# Designing a minibinder for a Bacteroidaceae GNAT family N-acetyltransferase

Target N-acetyltransferase: MTEEALRTIDTLIIAFAANKPIGFMCIQDQKIEALFLAPGHIGKGIGKRLIRLAINRYKAFYIDVNEQNAQATDIYRHLGFEVFRRNETDSQGNPFPILHMQLKLHKGGR

Starting binder: QPPETVEKVRELMRAARTMSPEESAEAAAEFGRRNGREEPLPDDDGDPGFIRYDLREANRAALQ

Backbone model:
Amino acid sequence: MTEEALRTIDTLIIAFAANKPIGFMCIQDQKIEALFLAPGHIGKGIGKRLIRLAINRYKAFYIDVNEQNAQATDIYRHLGFEVFRRNETDSQGNPFPILHMQLKLHKGGR
Amino acid sequence: QPPETVEKVRELMRAARTMSPEESAEAAAEFGRRNGREEPLPDDDGDPGFIRYDLREANRAALQ
Repeated sequence: MTEEALRTIDTLIIAFAANKPIGFMCIQDQKIEALFLAPGHIGKGIGKRLIRLAINRYKAFYIDVNEQNAQATDIYRHLGFEVFRRNETDSQGNPFPILHMQLKLHKGGR
Repeated sequence: QPPETVEKVRELMRAARTMSPEESAEAAAEFGRRNGREEPLPDDDGDPGFIRYDLREANRAALQ
């Protein structure tokens, strides 16, 4: 299951703490396809550093997020992403609206 | 334009959440070690807590 999803990915980045994997990020083309962090590590800036690496080295200027996840959306807006499209349903037709975001930084990204 | 690819990856990762968070990250790490080519971080973006894997060669070969 997890292996099959990774077969569609260009770049896989693993985050470690205390020599243990604690999260990962997947990038395909110019889009962050997955970003997962263990709960004990979310508020420590690790996700922000991963996203900056994705932007700076992989030109990953696109991300999709569930509209219900306002916390993640706020983080992405702080980093310069803006909503440019909204679908009322996800790709499988379930009623979970998806916000499509694109990096819109001017005069140097952060 | 594959917006469906994004949702499929996220759905599969959500399904993998029946594992503990560390088990999911360990599975991804093992996949990277077995299949990926480790890329060095540039000097100005180095982060000792990250390992980067280029999966393109292995994944292209698997598609045939």

Every structure and outcome here is a computed prediction, and none rests on a binding measurement.

## Step 1

What happens when the starting binder changes F to A at position 50?

Prediction: The variant scores far below the start, which remains the current lead. F50, on the binder's strand, lies against target I13, A15, I46, R49 and L50. With alanine, no reliable pose emerges, suggesting that this largely hydrophobic patch needs a large side chain.

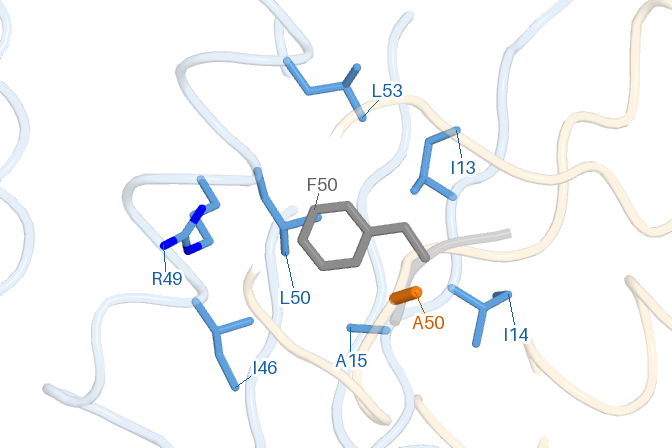
F to A at position 50 near target I13, I46 and L50, with the old side chain gray, the new one orange and target residues blue. These views use one predicted model apiece and draw its polar contacts as dashes; a bond that most other predictions lack is treated as absent in the text.

## Step 2

How does the binder fare with R to K at position 10 and E to I at position 22?

Prediction: It scores level with the current lead, and neither substitution is kept. In the first helix, lysine loses arginine's hydrogen bond to the target E33 backbone, apparently at little cost. Position 22, in the second helix, only grazes target P21 with either residue.

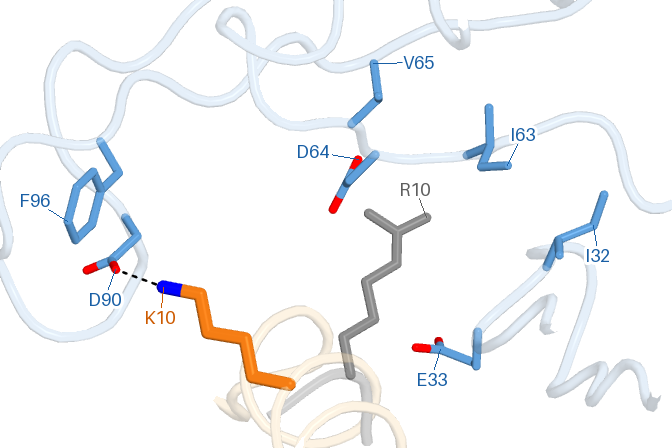
R to K at position 10, with target E33 and D90.

## Step 3

What follows from G to R at position 49 and I to V at position 51?

Prediction: Predicted affinity increases, and this becomes the current lead. Both strand positions keep their backbone hydrogen bonds, to target F16 and I14 respectively. Valine rests on F16 as isoleucine did, while arginine adds packing there that glycine cannot offer. That may help, though the substitutions are tested together.

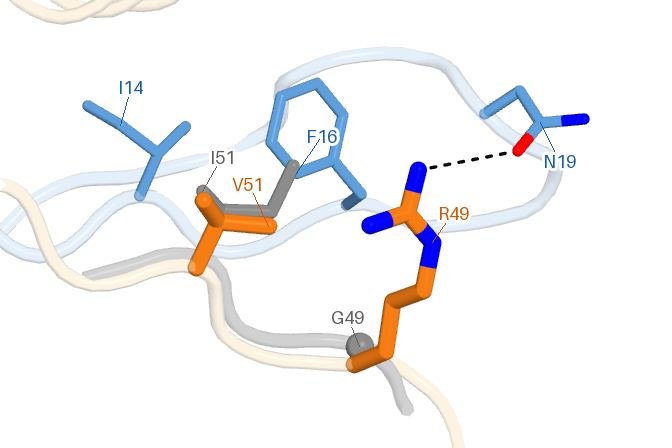
G to R at position 49 and I to V at position 51, with target I14 and F16.

## Step 4

What is the effect of R to I at position 52?

Prediction: This is a much poorer predicted binder than the current lead and is dropped. On the strand, R52 contacts target I13 and hydrogen-bonds to Y58, despite the like charge of nearby R57. Isoleucine instead meets target A15, R49 and L50 in a different pose, perhaps competing for the patch used by binder F50.

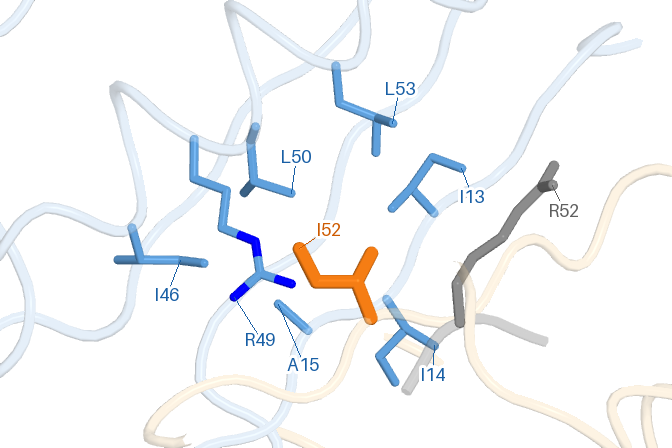
R to I at position 52 near target A15, R49 and L50, with the old binder overlaid on the new pose.

## Step 5

How does F to Y at position 50 compare?

Prediction: It scores below the current lead, so phenylalanine stays. Tyrosine still covers target A15, R49 and L50, but trades I13 and L53 for I46, and binder P48 loses packing too. The added hydroxyl probably suits this nonpolar patch poorly.

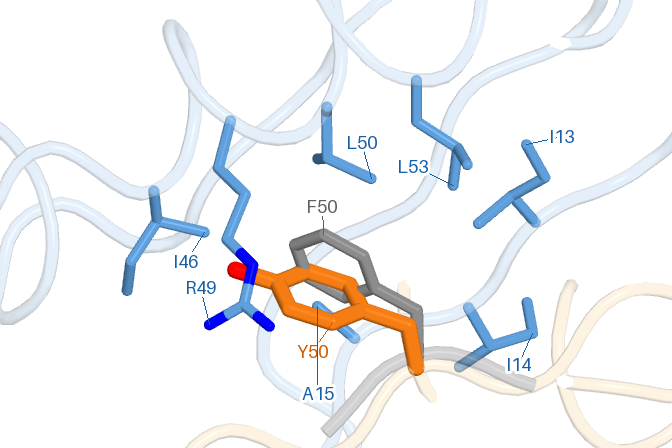
F to Y at position 50, with target I13, A15, I46 and L50.

## Step 6

What comes of P to D at position 3 and A to V at position 15?

Prediction: Predicted affinity decreases, and the pair is discarded. Neither position, in the opening loop and first helix respectively, touches the target consistently before or after. Binder F50 swaps target L53 for I46, but the contacts offer no clear explanation.

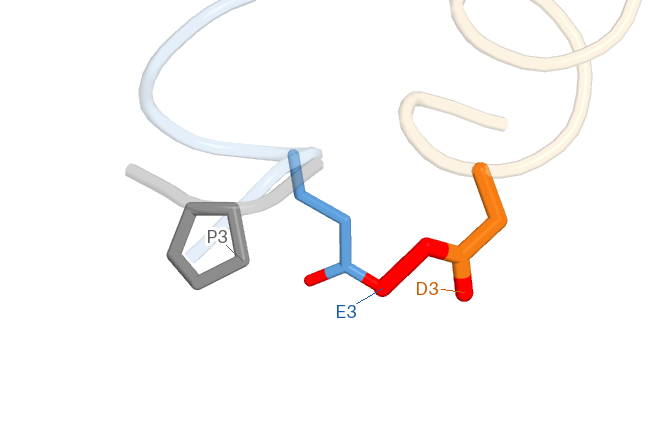
P to D at position 3 near target E3, with the old binder overlaid on the new pose.

## Step 7

Where do P to N at position 42 and R to K at position 56 leave the design?

Prediction: It falls below the current lead, which stands. Loop position 42 has no lasting target contact either way. In the third helix, lysine keeps arginine's packing against target D10 and adds a backbone hydrogen bond. Binder P48 loses target A15, but the cause of the decline is unclear.

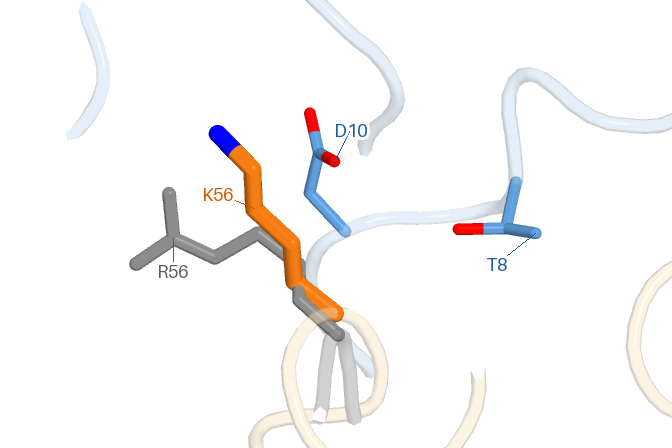
R to K at position 56, with target T8 and D10.

## Step 8

What happens with R to S at position 10 and V to I at position 51?

Prediction: Predicted affinity is essentially unchanged, so the current lead stays. Serine gives up the salt bridge that R10 now makes with target D90 and merely brushes S91. Isoleucine matches valine's contacts with target I14 and F16, suggesting that either branched residue serves.

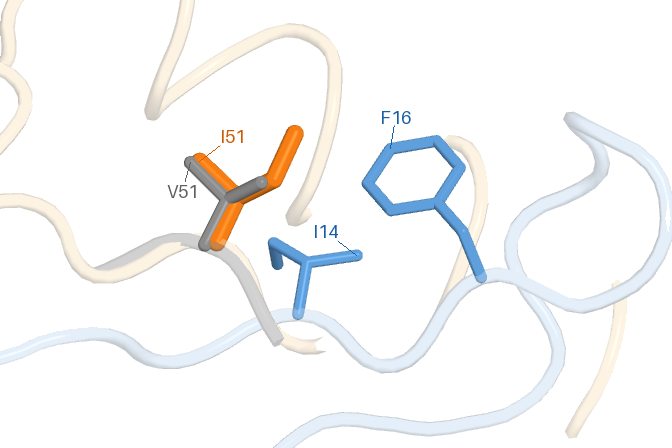
V to I at position 51, with target I14 and F16.

## Step 9

How does the binder respond to Q to M at position 1 and N to Q at position 59?

Prediction: It is a poorer predicted binder, and both are set aside. Position 1 has no regular target contact in either form. N59, in the third helix, hydrogen-bonds to the backbone of target L6, R7 and I9. The longer glutamine keeps I9 but otherwise moves to T8, possibly a worse fit for this loop.

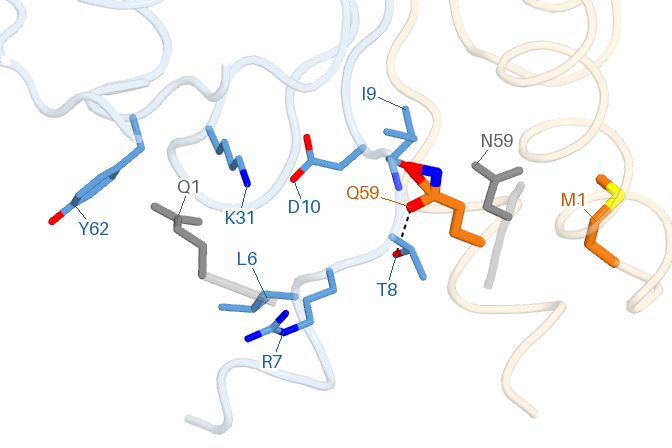
Q to M at position 1 and N to Q at position 59, with target L6, R7, T8 and I9.

## Step 10

What does T to A at position 5 do?

Prediction: The variant scores about the same as the current lead and is not adopted. Neither residue engages the target steadily from the opening loop. New contacts elsewhere, including binder E7 with target S91, bring no evident gain.

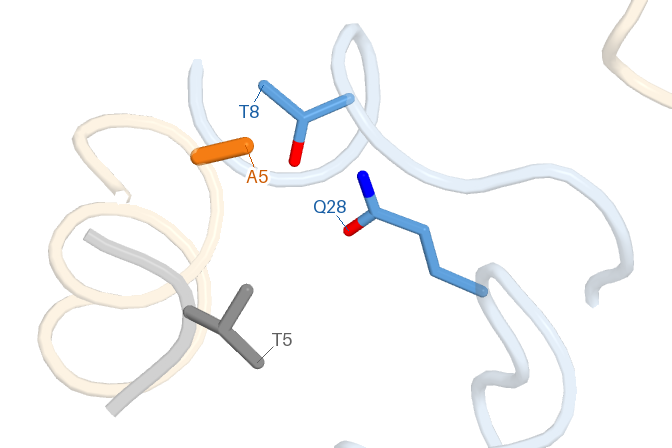
T to A at position 5 near target T8 and Q28, with the old binder overlaid on the new pose.

## Step 11

What results from P to V at position 48 and R to A at position 52?

Prediction: This better predicted binder takes over as the current lead. Just before the strand, valine keeps proline's contacts with target A15, I46 and R49 but loses F16, A17 and I22. Alanine gives up the hydrogen bond to target Y58 and removes a positive charge beside target R57, which now hydrogen-bonds with binder P40. Reduced repulsion may contribute, but isoleucine also removed that charge and fared badly, so size or the partner substitution probably matters.

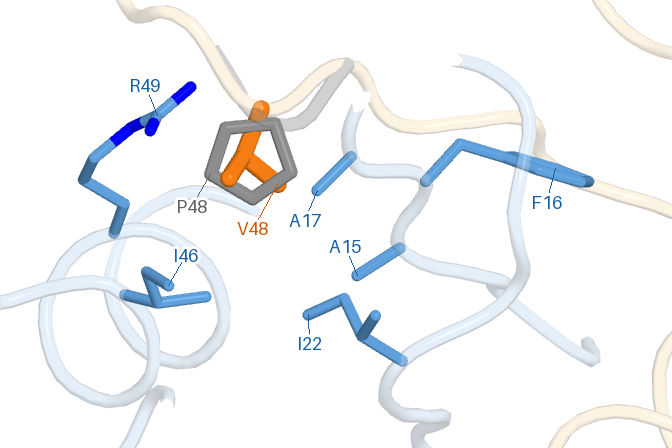
P to V at position 48, with target A15, I46 and R49.

## Step 12

How does E to F at position 4 affect the design?

Prediction: It scores above the current lead and replaces it. Glutamate had no stable target contact, whereas phenylalanine packs against target I9 and forms a backbone hydrogen bond with it. The pose shifts: binder T5 and V6 engage target A5, L6 and R7, while binder F31 leaves E3, L6 and R7. The hydrophobic ring plausibly anchors the binder's opening loop.

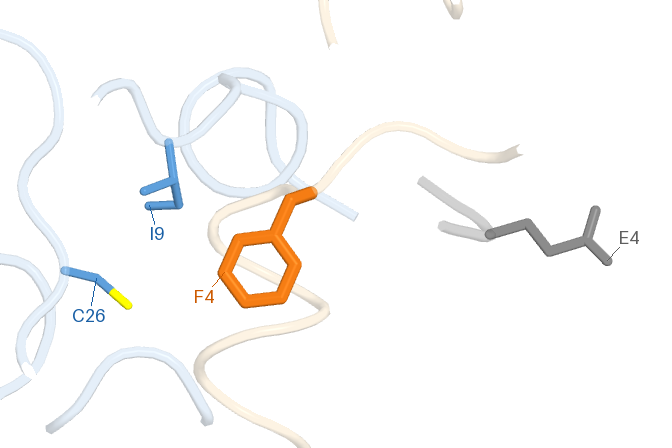
E to F at position 4 near target I9 and C26, with the old binder overlaid on the new pose.

## Step 13

What follows from R to K at position 14 and A to G at position 25?

Prediction: Predicted affinity decreases, so neither is retained. Lysine loses arginine's faint contact with target Q92. In the second helix, A25 sits against target P21 and I22, whereas glycine only skims P21 and F24. Losing the methyl group may cost both packing and helix stability.

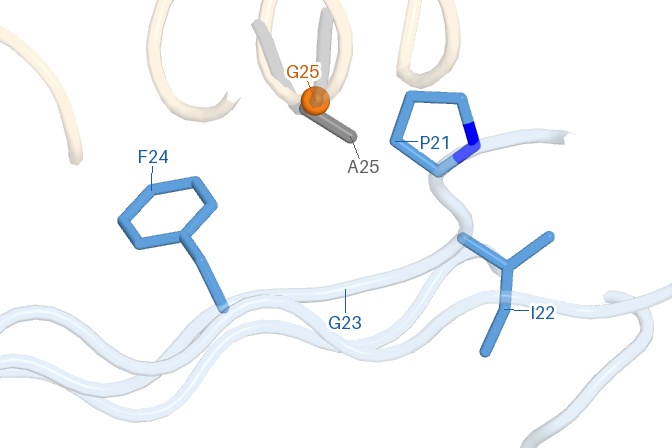
A to G at position 25, with target P21, I22 and F24.

## Step 14

What about V to E at position 6 and P to N at position 21?

Prediction: The pair scores below the current lead and is left behind. V6 contacts target A5, R7 and E33, and glutamate holds none of them. Binder P21 lies against target F36, A38 and P39, while asparagine keeps only F36. The pose shifts and binder F4 loses target I9. Either polar replacement could be disrupting nonpolar packing.

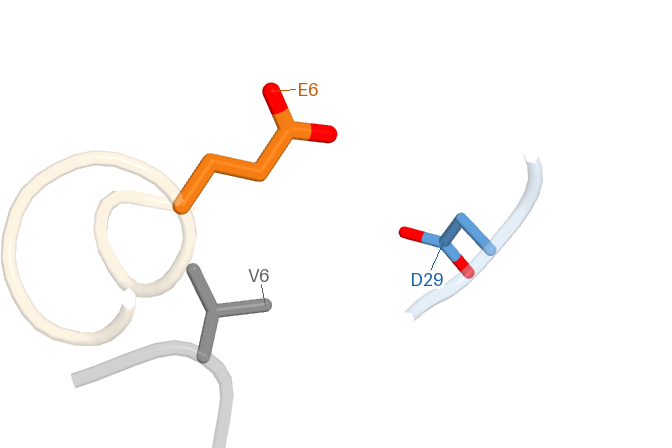
V to E at position 6 near target D29, with the old binder overlaid on the new pose.

## Step 15

What is the effect of A to L at position 16?

Prediction: The result is a poorer predicted binder, so alanine stays. From the first helix, A16 touches target F36, and leucine reaches F24 as well. However, the pose shifts and binder F4 and T5 lose target I9 and L6. The extra bulk seems to displace contacts elsewhere.

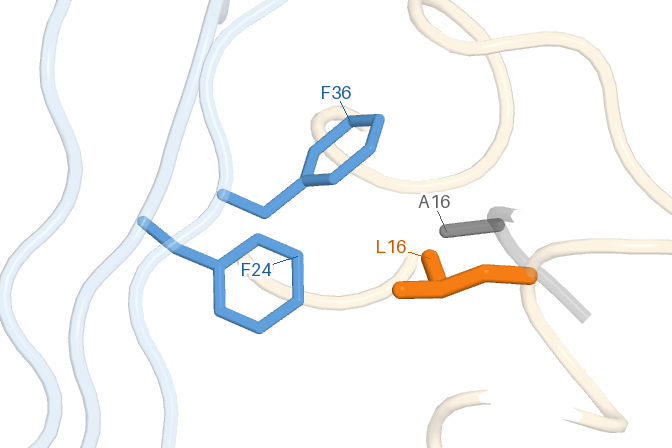
A to L at position 16, with target F24 and F36.

## Step 16

How do T to D at position 5 and R to L at position 56 fare?

Prediction: Predicted affinity decreases sharply, and the current lead holds. Aspartate abandons threonine's packing on target L6 and grazes the like-charged D64. Leucine makes a backbone hydrogen bond with target D10 but loses arginine's packing there. The pose moves, detaching binder F4 from target I9. Either substitution could be responsible.

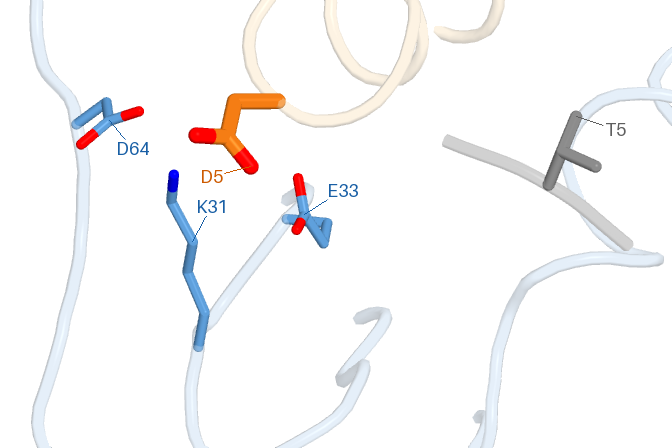
T to D at position 5 near target E33 and D64, with the old binder overlaid on the new pose.

## Step 17

What comes of E to M at position 7 and F to D at position 50?

Prediction: This variant scores far below the current lead and is rejected. Methionine loses glutamate's contacts with target M1 and A5, scarcely reaching N66. Aspartate forms a salt bridge with target R49 but gives up phenylalanine's hydrophobic packing, and the pose shifts. Given step 1, losing the ring is a likely contributor.

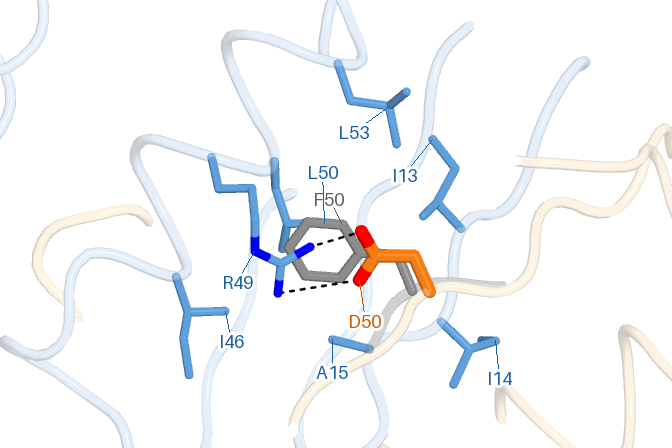
F to D at position 50, with target I13, I46, R49 and L50.

## Step 18

What happens with Y to V at position 53 and N to V at position 59?

Prediction: It is a far poorer predicted binder, and neither is carried forward. Strand position 53 keeps its backbone hydrogen bond with target L12, but its packing moves from I14 to L12. At position 59, valine lacks asparagine's amide and loses target T8 and I9. Binder F4 also loses I9. The missing amide may matter, though its effect is not isolated.

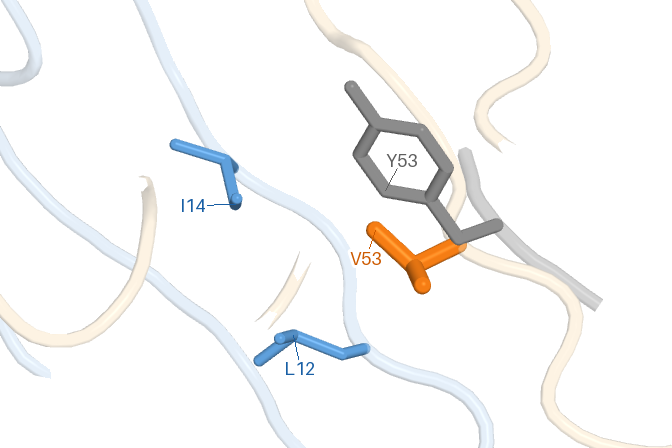
Y to V at position 53, with target L12 and I14.

## Step 19

How do L to V at position 41 and R to I at position 49 compare?

Prediction: They score on a par with the current lead, which is retained. Loop position 41 still rests on target L53. Isoleucine preserves arginine's packing and backbone hydrogen bond with target F16, suggesting that position 49 needs no positive charge.

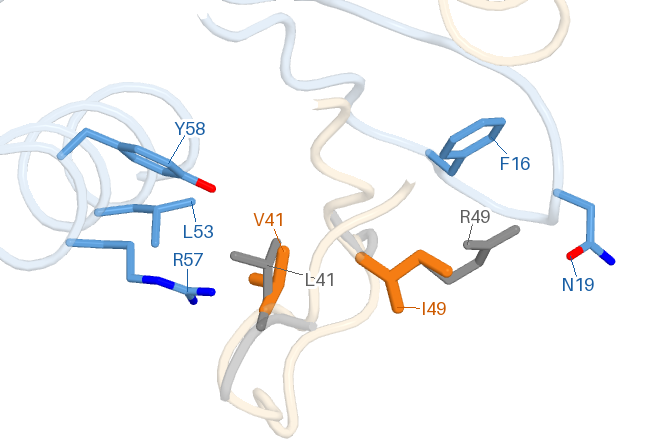
L to V at position 41 and R to I at position 49, with target L53 and F16.

## What this target wants from a binder

The best design comes from step 12 and scores far above the start, with a confidently predicted interface. It carries E to F at position 4, P to V at 48, G to R at 49, I to V at 51 and R to A at 52.

Final binder: QPPFTVEKVRELMRAARTMSPEESAEAAAEFGRRNGREEPLPDDDGDVRFVAYDLREANRAALQ

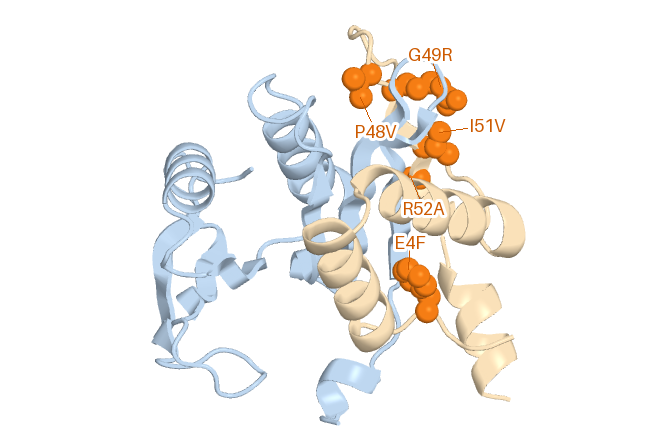
The whole final complex, with the target pale blue, the binder pale orange and side chains that differ from the start as orange spheres.

The predictions favor a binder strand whose positions 49, 51 and 53 pair with the backbone of target F16, I14 and L12. They favor phenylalanine at position 50, over alanine or tyrosine, for the patch around target I13, I46 and L50. Arginine or isoleucine serves at position 49, and valine or isoleucine at 51. Alanine at 52 is favored together with valine at 48.

Beyond the strand, they favor phenylalanine at position 4 against target I9 and a small residue at 16 beside target F36. Paired substitutions give more tentative support to nonpolar V6, P21 and A25, aromatic Y53, R56 beside target D10, and the short amide of N59 against the target backbone.

The predictions weigh against shrinking position 50 or making it polar, isoleucine at 52, extra bulk at 16, and changes that pull binder F4 away from target I9.